# Reading a minibinder interface on a DUF1877 protein

Target, a DUF1877 domain-containing protein from the PVC group: MGMIGCFCALEDEDLEAIIHEPRRVHLLWDDSIPPRRQPSWLARLFGAKLHPETEVDSWQLSKPVSETDVDKAWHGIHFLLTGTDWEGEGPEAFIVHGGQEIAEEVGYGYPRGFTSQEVKEIDAVLSSMDAQNLYDNADPAEFAKYGIYPEVWKDEPKEECIGYVTEYFQQLQAFVSETAASNRAMIVYLG

Starting minibinder, 63 residues: SERLEEFKRTPEFQNFFRVMVDRYHEKGLGGLFYRRMDELDEVEDFTEEYFRRFAREMERELE

A model of the two together, with the target as the first chain:
């Protein structure tokens, strides 16, 4: 199984609505918004209160979302973009940093949302790069040295391990470009 | 497993993930952290007790 880098394009207004009510993020995958989590029976003995069941959130996405994933390649792509395993302060670090945190416990860590303007900044970075150049300049030994997930860099030929990463980079590059051109926001998460 | 996926949505797991990913990366062990997450993901008879042992073992790796 493993940790999958996931990306979802949506409207700015929908992202804003999700940021203000994070439970709405479940509409990316589900037909309805889950109810608020109720306190345990033990917490209720100490005074915690039940949330009213009549508070149903009927909010809906304004338009269908588009989504893609890069499988386990997300960490390798981050390394290609930034030269680090976890650092980066600009749009090149969007896979692991940046955007607005969506405080809803799904997957591995919280999802992060990027406005359509932020997506255009990310697109400008990705569009300046070429997958073949990234492949040609990548050294599997550097990936191994930095402990890049999923740690296959010493055991597989470059064409298979680095080629896998750069092929997913191309797919992500195309997805971000289309998202930017459509003036859409993006949510990034590990699923 | 279905139990693990539900547990991943709890504050206990989310706090664990956020704290430990940072700690592993500070020590240059980022890849190892994600390998440990893969190991957790492969458990078939997941329980909260198993998770707590697993988390303690991960903390010992940082000592």
């Amino acid at each position: 199984m493993g940790m999958i880098g996931c990306f979802c394009a949506l409207e700015d207004e929908d992202l804003e609505a999700i940021i203000h009510e994070p439970r709405r993020v479940h509409l990316l995958w589900d037909d309805s918004i889950p109810p608020r989590r109720q306190p345990s029976w033990l917490a209720r003995l100490f005074g915690a209160k039940l949330h009213p069941e009549t508070e149903v959130d009927s909010w809906q996405l304004s338009k269908p979302v588009s989504e893609t994933d890069v499988d386990k390649a997300w960490h390798g792509i981050h390394f290609l973009l930034t030269g680090t395993d976890w650092e980066g302060e600009g749009p090149e670090a969007f896979i692991v940093h940046g955007g607005q945190e969506i405080a809803e416990e799904v997957g591995y860590g919280y999802p992060r949302g990027f406005t359509s303007q932020e997506v255009k900044e990310i697109d400008a970075v990705l569009s300046s790069m070429d997958a073949q150049n990234l492949y040609d300049n990548a050294d599997p030994a550097e990936f191994a040295k930095y402990g890049i997930y999923p740690e296959v860099w010493k055991d597989e030929p470059k064409e298979e391990c680095i080629g896998y990463v750069t092929e997913y980079f191309q797919q992500l590059q195309a997805f971000v470009s289309e998202t930017a051109a459509s003036n859409r926001a993006m949510i990034v998460y590990l699923g | 497993s279905e139990r693990l996926e539900e547990f991943k949505r709890t504050p206990e797991f989310q706090n664990f993930f956020r704290v430990m990913v940072d700690r592993y990366h500070e020590k240059g062990l980022g890849g190892l952290f994600y390998r440990r997450m893969d190991e957790l993901d492969e458990v078939e008879d997941f329980t909260e007790e198993y998770f707590r042992r697993f988390a303690r073992e991960m903390e010992r790796e940082l000592e």

The site is mostly loops. The binder's first two helices meet the target's stretch from Glu105 to Tyr110, and the second also reaches Asp85 and Trp86. The third lies against target Met3, Trp74 and Tyr149.

All structures and changes in binding here are computed, not measured. Each mutant is built on the incumbent, the best design so far, and compared with it.

## Around the target's tryptophans

The first mutant changes Leu32, which only grazes target Glu151, to Lys. This is predicted to make the binder less potent than the starting design. No reliable pose emerges, and so marginal a contact does not explain why.

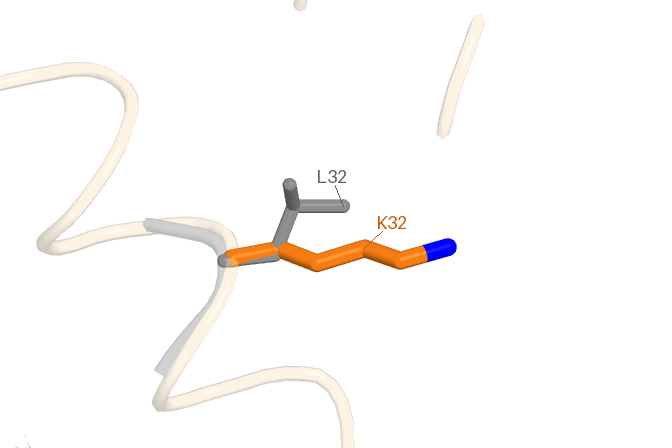
Leu32 to Lys, with no target residue near enough to draw; close-ups show old side chains in gray, new ones in orange and target residues in blue. In every panel, a dashed line is a polar contact in that particular model; the text counts only contacts that most of the models share.

Next come Val21 to Arg and His25 to Phe. Both original residues rest on target Trp86, and the histidine also hydrogen-bonds to Asp85. The prediction: a better binder, which becomes the incumbent. Arg21 stays on Trp86, while Phe25 gives up the hydrogen bond and lies against His75, Asp85 and Trp86. Broader coverage of this aromatic patch may help, though neither substitution can be credited alone.

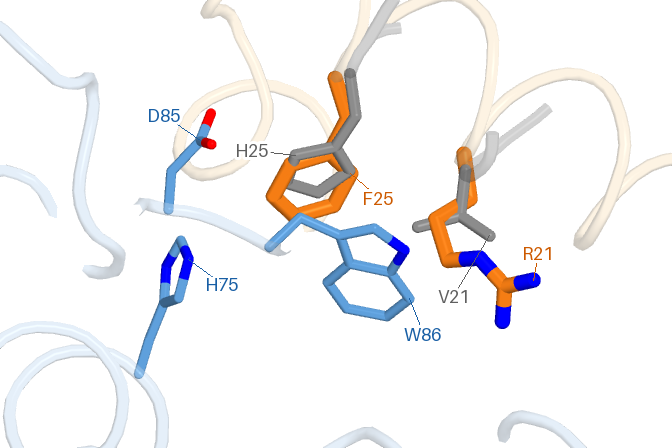
Val21 to Arg and His25 to Phe beside target His75, Asp85 and Trp86.

Tyr34 to Leu replaces a ring nestled among target Met3, Trp74, Tyr149 and Leu190. Versus the incumbent, this mutant is modelled as much the weaker binder. It cannot be placed with confidence, perhaps because a smaller, branched side chain fills the pocket poorly.

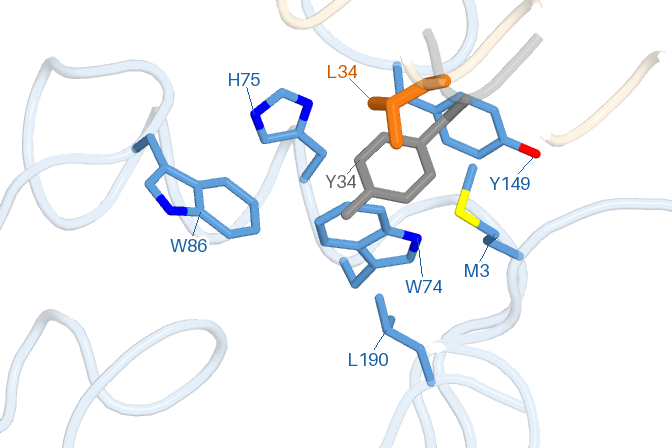
Tyr34 to Leu among target Met3, Trp74, His75, Trp86, Tyr149 and Leu190.

Another mutant combines Glu6 to Arg, Leu32 to Lys and Tyr34 to Phe. Glu6 has no lasting contact, Leu32 skims target Glu151, and Tyr34 occupies the pocket. With these in place, the binder is predicted to bind better, and all three are carried forward. Phe34 keeps the same neighbors, suggesting that the hydroxyl is dispensable. Arg6 stays free, and Lys32 makes a backbone hydrogen bond with Glu151. The credit cannot be divided, but a substitution that fares poorly alone can evidently belong to a favorable set.

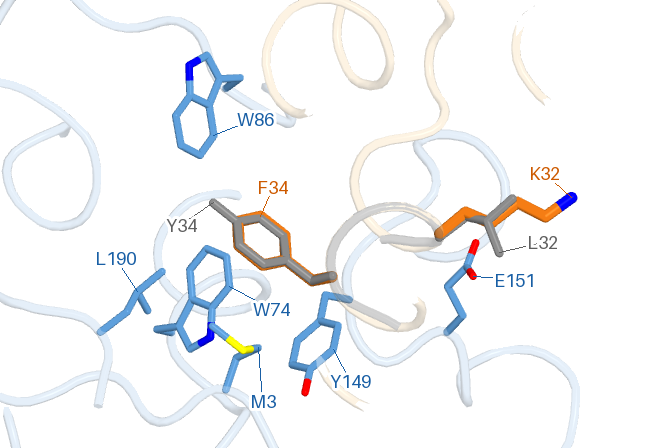
Tyr34 to Phe and Leu32 to Lys with target Met3, Trp74, Trp86, Tyr149, Glu151 and Leu190.

Pro11 to Leu, Phe34 to Met and Asp38 to Ser arrive together. Pro11 brushes target Glu105, Phe34 fills the pocket, and Asp38 hydrogen-bonds to Tyr149 and the Met3 backbone. If these are applied, predicted binding drops sharply. The pose becomes uncertain, and losing either the ring or the carboxylate could be responsible.

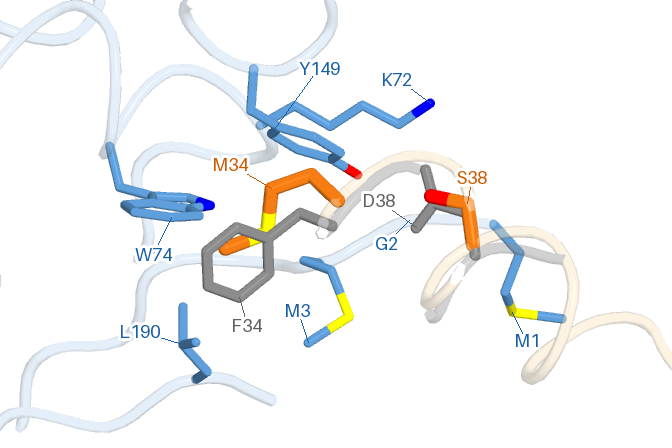
Phe34 to Met and Asp38 to Ser, overlaid on the earlier pose, near target Met3, Trp74, Tyr149 and Leu190.

Phe34 to Met is then paired with Thr10 to Asn, changing the pocket residue and one that hardly reaches target Glu105. The pair is expected to render the binder far less potent. No dependable pose results. Methionine is not tested alone, but together with the leucine result this suggests that the pocket prefers a flat ring.

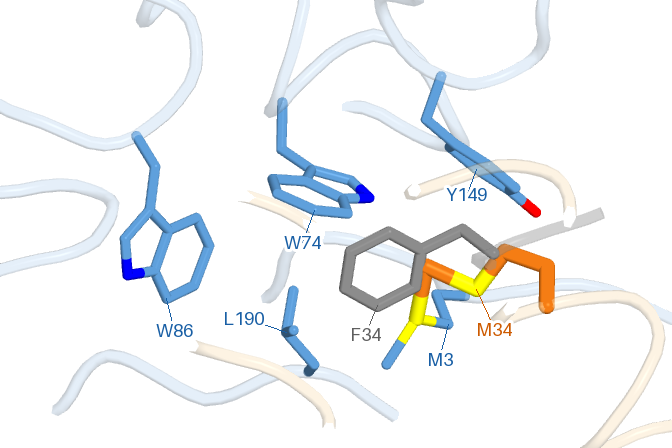
Phe34 to Met among target Met3, Trp74, Trp86, Tyr149 and Leu190.

## The Tyr108 loop and the Glu151 edge

Phe13 to Tyr and Leu40 to Lys alter two neighbors of target Tyr108, the first packed against it and the second in faint contact. The prediction: a much worse binder. The model finds no convincing pose. Both substitutions add polarity, which could disturb this hydrophobic contact or the binder's own fold.

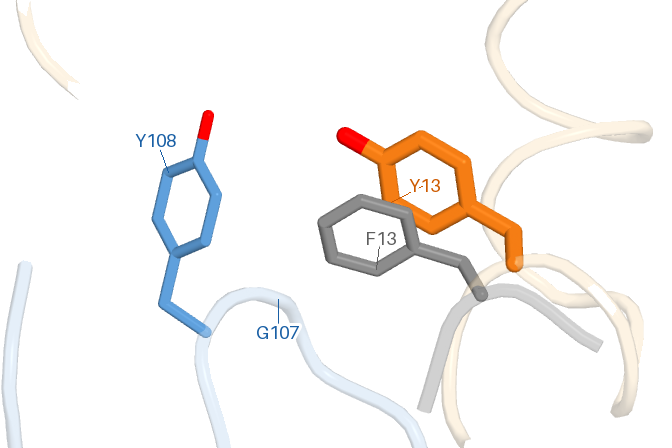
Phe13 to Tyr, overlaid on the earlier pose, beside target Gly107 and Tyr108.

Lys32 to Ile changes the residue with a backbone hydrogen bond to target Glu151. Against the incumbent, this mutant is computed to be the weaker binder. Ile32 only grazes Glu151, so its branched side chain may shift the backbone. Lysine seems useful in this background, although it does not help the starting design.

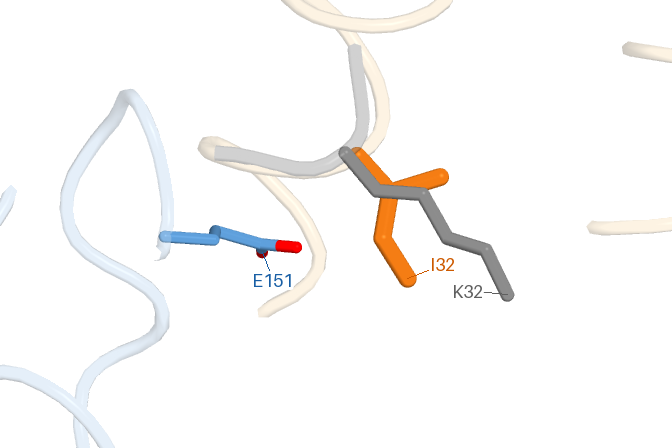
Lys32 to Ile beside target Glu151.

The next mutant carries Lys8 to Leu, Arg35 to Phe and Asp41 to Glu. Lys8 and Asp41 lean on target Tyr108, while Arg35 lies on Tyr149 and forms a salt bridge with Glu151. So changed, the binder is predicted to bind far worse. Glu41 gains contact with Met1 and a hydrogen bond to Tyr108, but Leu8 and Phe35 scarcely reach the target. The lost packing and salt bridge may outweigh those gains.

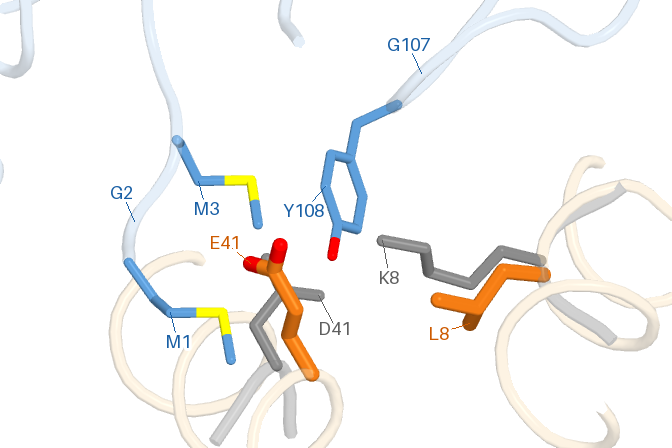
Asp41 to Glu and Lys8 to Leu near target Met1, Gly2, Met3, Gly107 and Tyr108.

Phe17 to Asn comes with Lys32 to Arg. The ring covers target Tyr108 and Gly109, and the lysine's backbone bonds to Glu151. With both applied, binding is expected to fall steeply. No firm pose is found. Trading a large hydrophobic ring for a small amide is the likelier cause, though the arginine may contribute.

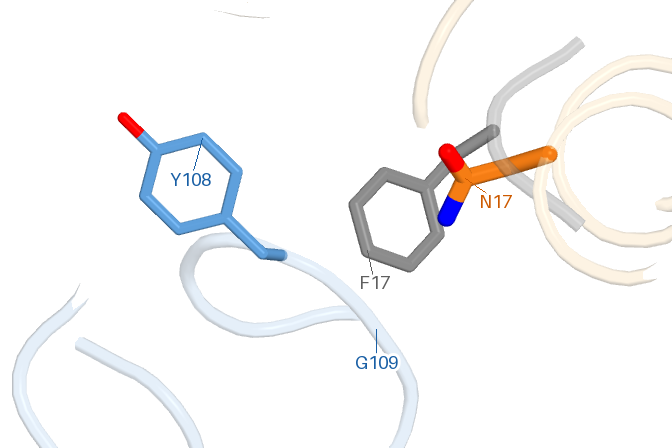
Phe17 to Asn beside target Tyr108 and Gly109.

## The target's N-terminus

Arg18 to Met, Asp38 to Ile and Leu40 to Ile form one mutant. Arg18 pairs with target Glu101, Asp38 bonds to Met3 and Tyr149, and Leu40 skims Tyr108. The trio is predicted to leave the binder far less potent. Its placement is unreliable. Isoleucine's side chain cannot replace aspartate's hydrogen bonds, one possible cause among the three changes.

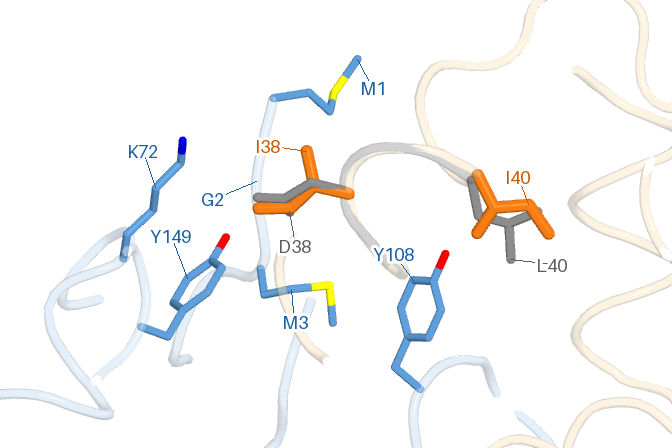
Asp38 to Ile and Leu40 to Ile, overlaid on the earlier pose, near target Gly2, Met3, Tyr108 and Tyr149.

Met37 to Val shortens a side chain lying against target Met3 and Tyr108. The computed outcome: a much worse binder. Val37 still touches both, but binder Phe34 loses target Leu190. Valine, branched near the backbone and less suited to helices, may alter how this helix seats.

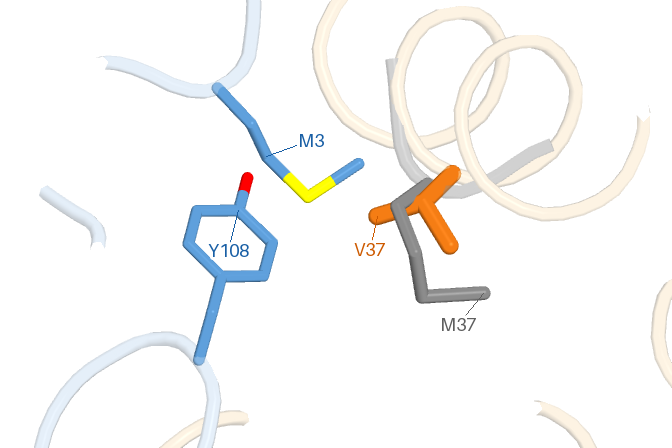
Met37 to Val beside target Met3 and Tyr108.

Asp38 to Gln is tested alone. The aspartate sits against target Gly2 and hydrogen-bonds to Tyr149 and the Met3 backbone. Relative to the incumbent, the mutant is modelled as a far weaker binder. It has no trustworthy pose. Since even a polar replacement falls short, the position seems to need aspartate's short reach, its charge, or both.

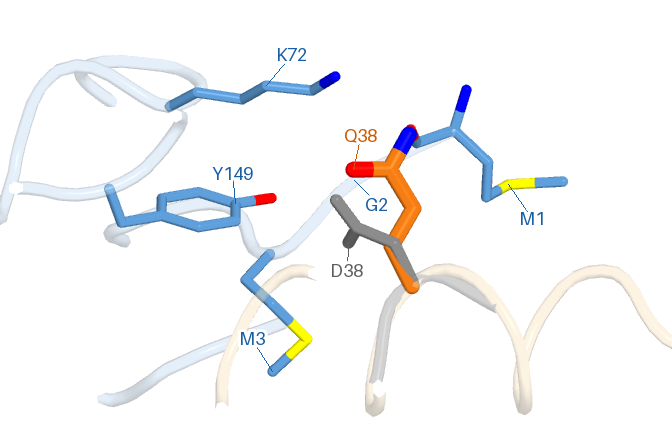
Asp38 to Gln, overlaid on the earlier pose, near target Met1, Gly2, Met3, Lys72 and Tyr149.

## The rim near Glu101 and Glu105

Arg18 to Glu reverses the charge of a residue that forms a salt bridge with target Glu101. With glutamate in place, the binder is predicted to bind better, and this mutant becomes the incumbent. Glu18 now sits near a like charge, and binder Gln14 loses its hydrogen bonds to the backbone of target Gly107 and Gly109. These contacts do not explain the gain.

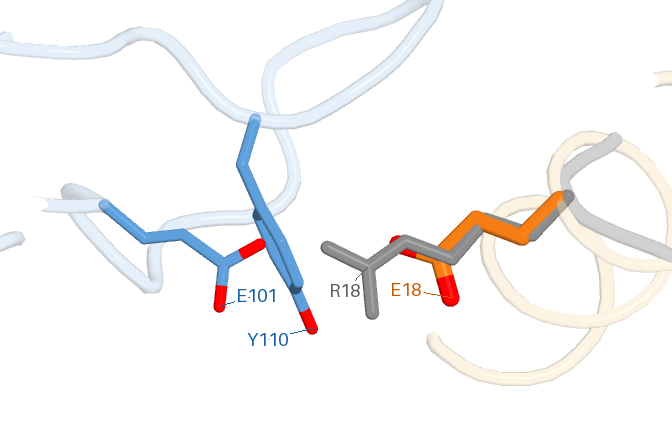
Arg18 to Glu near target Glu101 and Tyr110.

Lys8 to Met, Arg9 to Ile and Gly28 to Tyr follow. Lys8 rests on target Tyr108. Arg9 lies against Glu105 and Val106, with a backbone hydrogen bond to target Arg37, and Gly28 brushes Asp85 and Tyr146. If all three are applied, modelled binding falls a long way. No clear pose remains. Removing positive charges near an acidic loop could matter, as could replacing a flexible loop glycine.

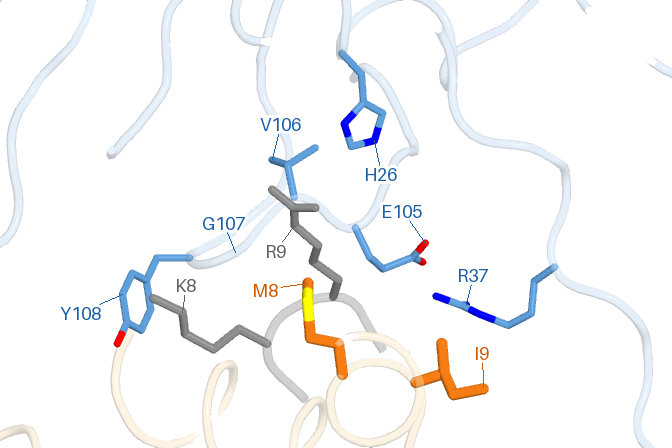
Arg9 to Ile and Lys8 to Met, overlaid on the earlier pose, near target Arg37, Glu105, Val106 and Tyr108.

Asn15 to Ser changes a residue with no persistent target contact. It is expected to leave the binder about equally potent, and the incumbent stands. Ser15 is also free of the target, which likely explains the tolerance, although a backbone hydrogen bond between binder Met37 and target Tyr108 disappears.

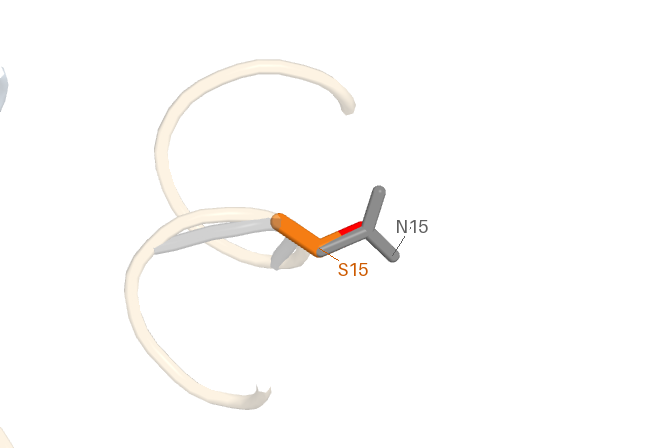
Asn15 to Ser, with no target residue near enough to draw.

Asn15 to Ser is also combined with Val43 to Ala, at another position without a regular target partner. The prediction: essentially no change in binding, so neither is kept. Both new residues stay clear of the target, consistent with the neutral result.

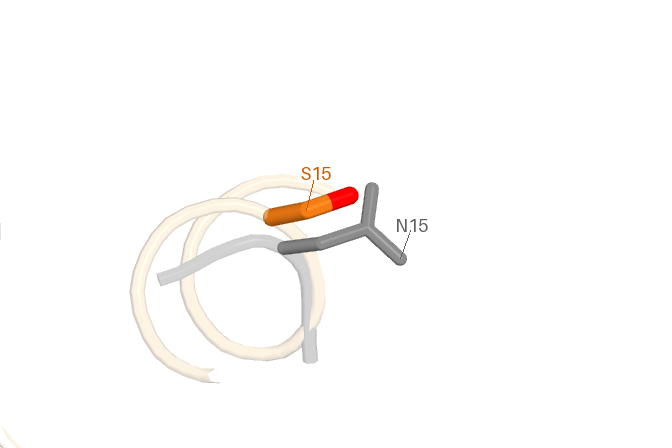
Asn15 to Ser in the double mutant, with no target residue within drawing range.

## What this target wants

The best design carries Arg6, Glu18, Arg21, Phe25, Lys32 and Phe34. Its interface is modelled with confidence, and it is predicted to bind far better than the start.

Final sequence: SERLERFKRTPEFQNFFEVMRDRYFEKGLGGKFFRRMDELDEVEDFTEEYFRRFAREMERELE

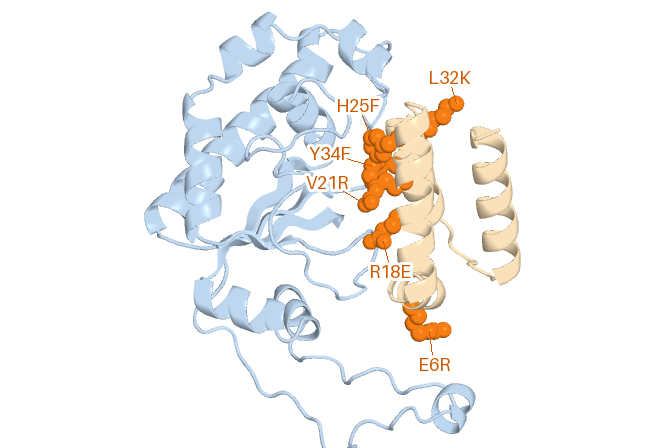
The final complex, with the target pale blue, the binder pale orange and side chains that differ from the start as orange spheres.

The predictions favor an aromatic ring at binder position 34, in the pocket of target Met3, Trp74, Tyr149 and Leu190. They also favor methionine at 37, against Met3 and Tyr108, and aspartate at 38, bonding to Tyr149 and the Met3 backbone. Single substitutions support each of these.

Evidence from combined substitutions suggests keeping Phe13 and Phe17 on target Tyr108, Arg21 and Phe25 on Trp86, and Arg35 paired with Glu151. In the improved background, lysine is preferred to isoleucine at 32, and glutamate to arginine at 18. Positions 15 and 43 tolerate the small residues tried.

The predictions argue against nonaromatic residues at 34, valine at 37 and replacing Asp38. They also caution against assuming that every salt bridge helps.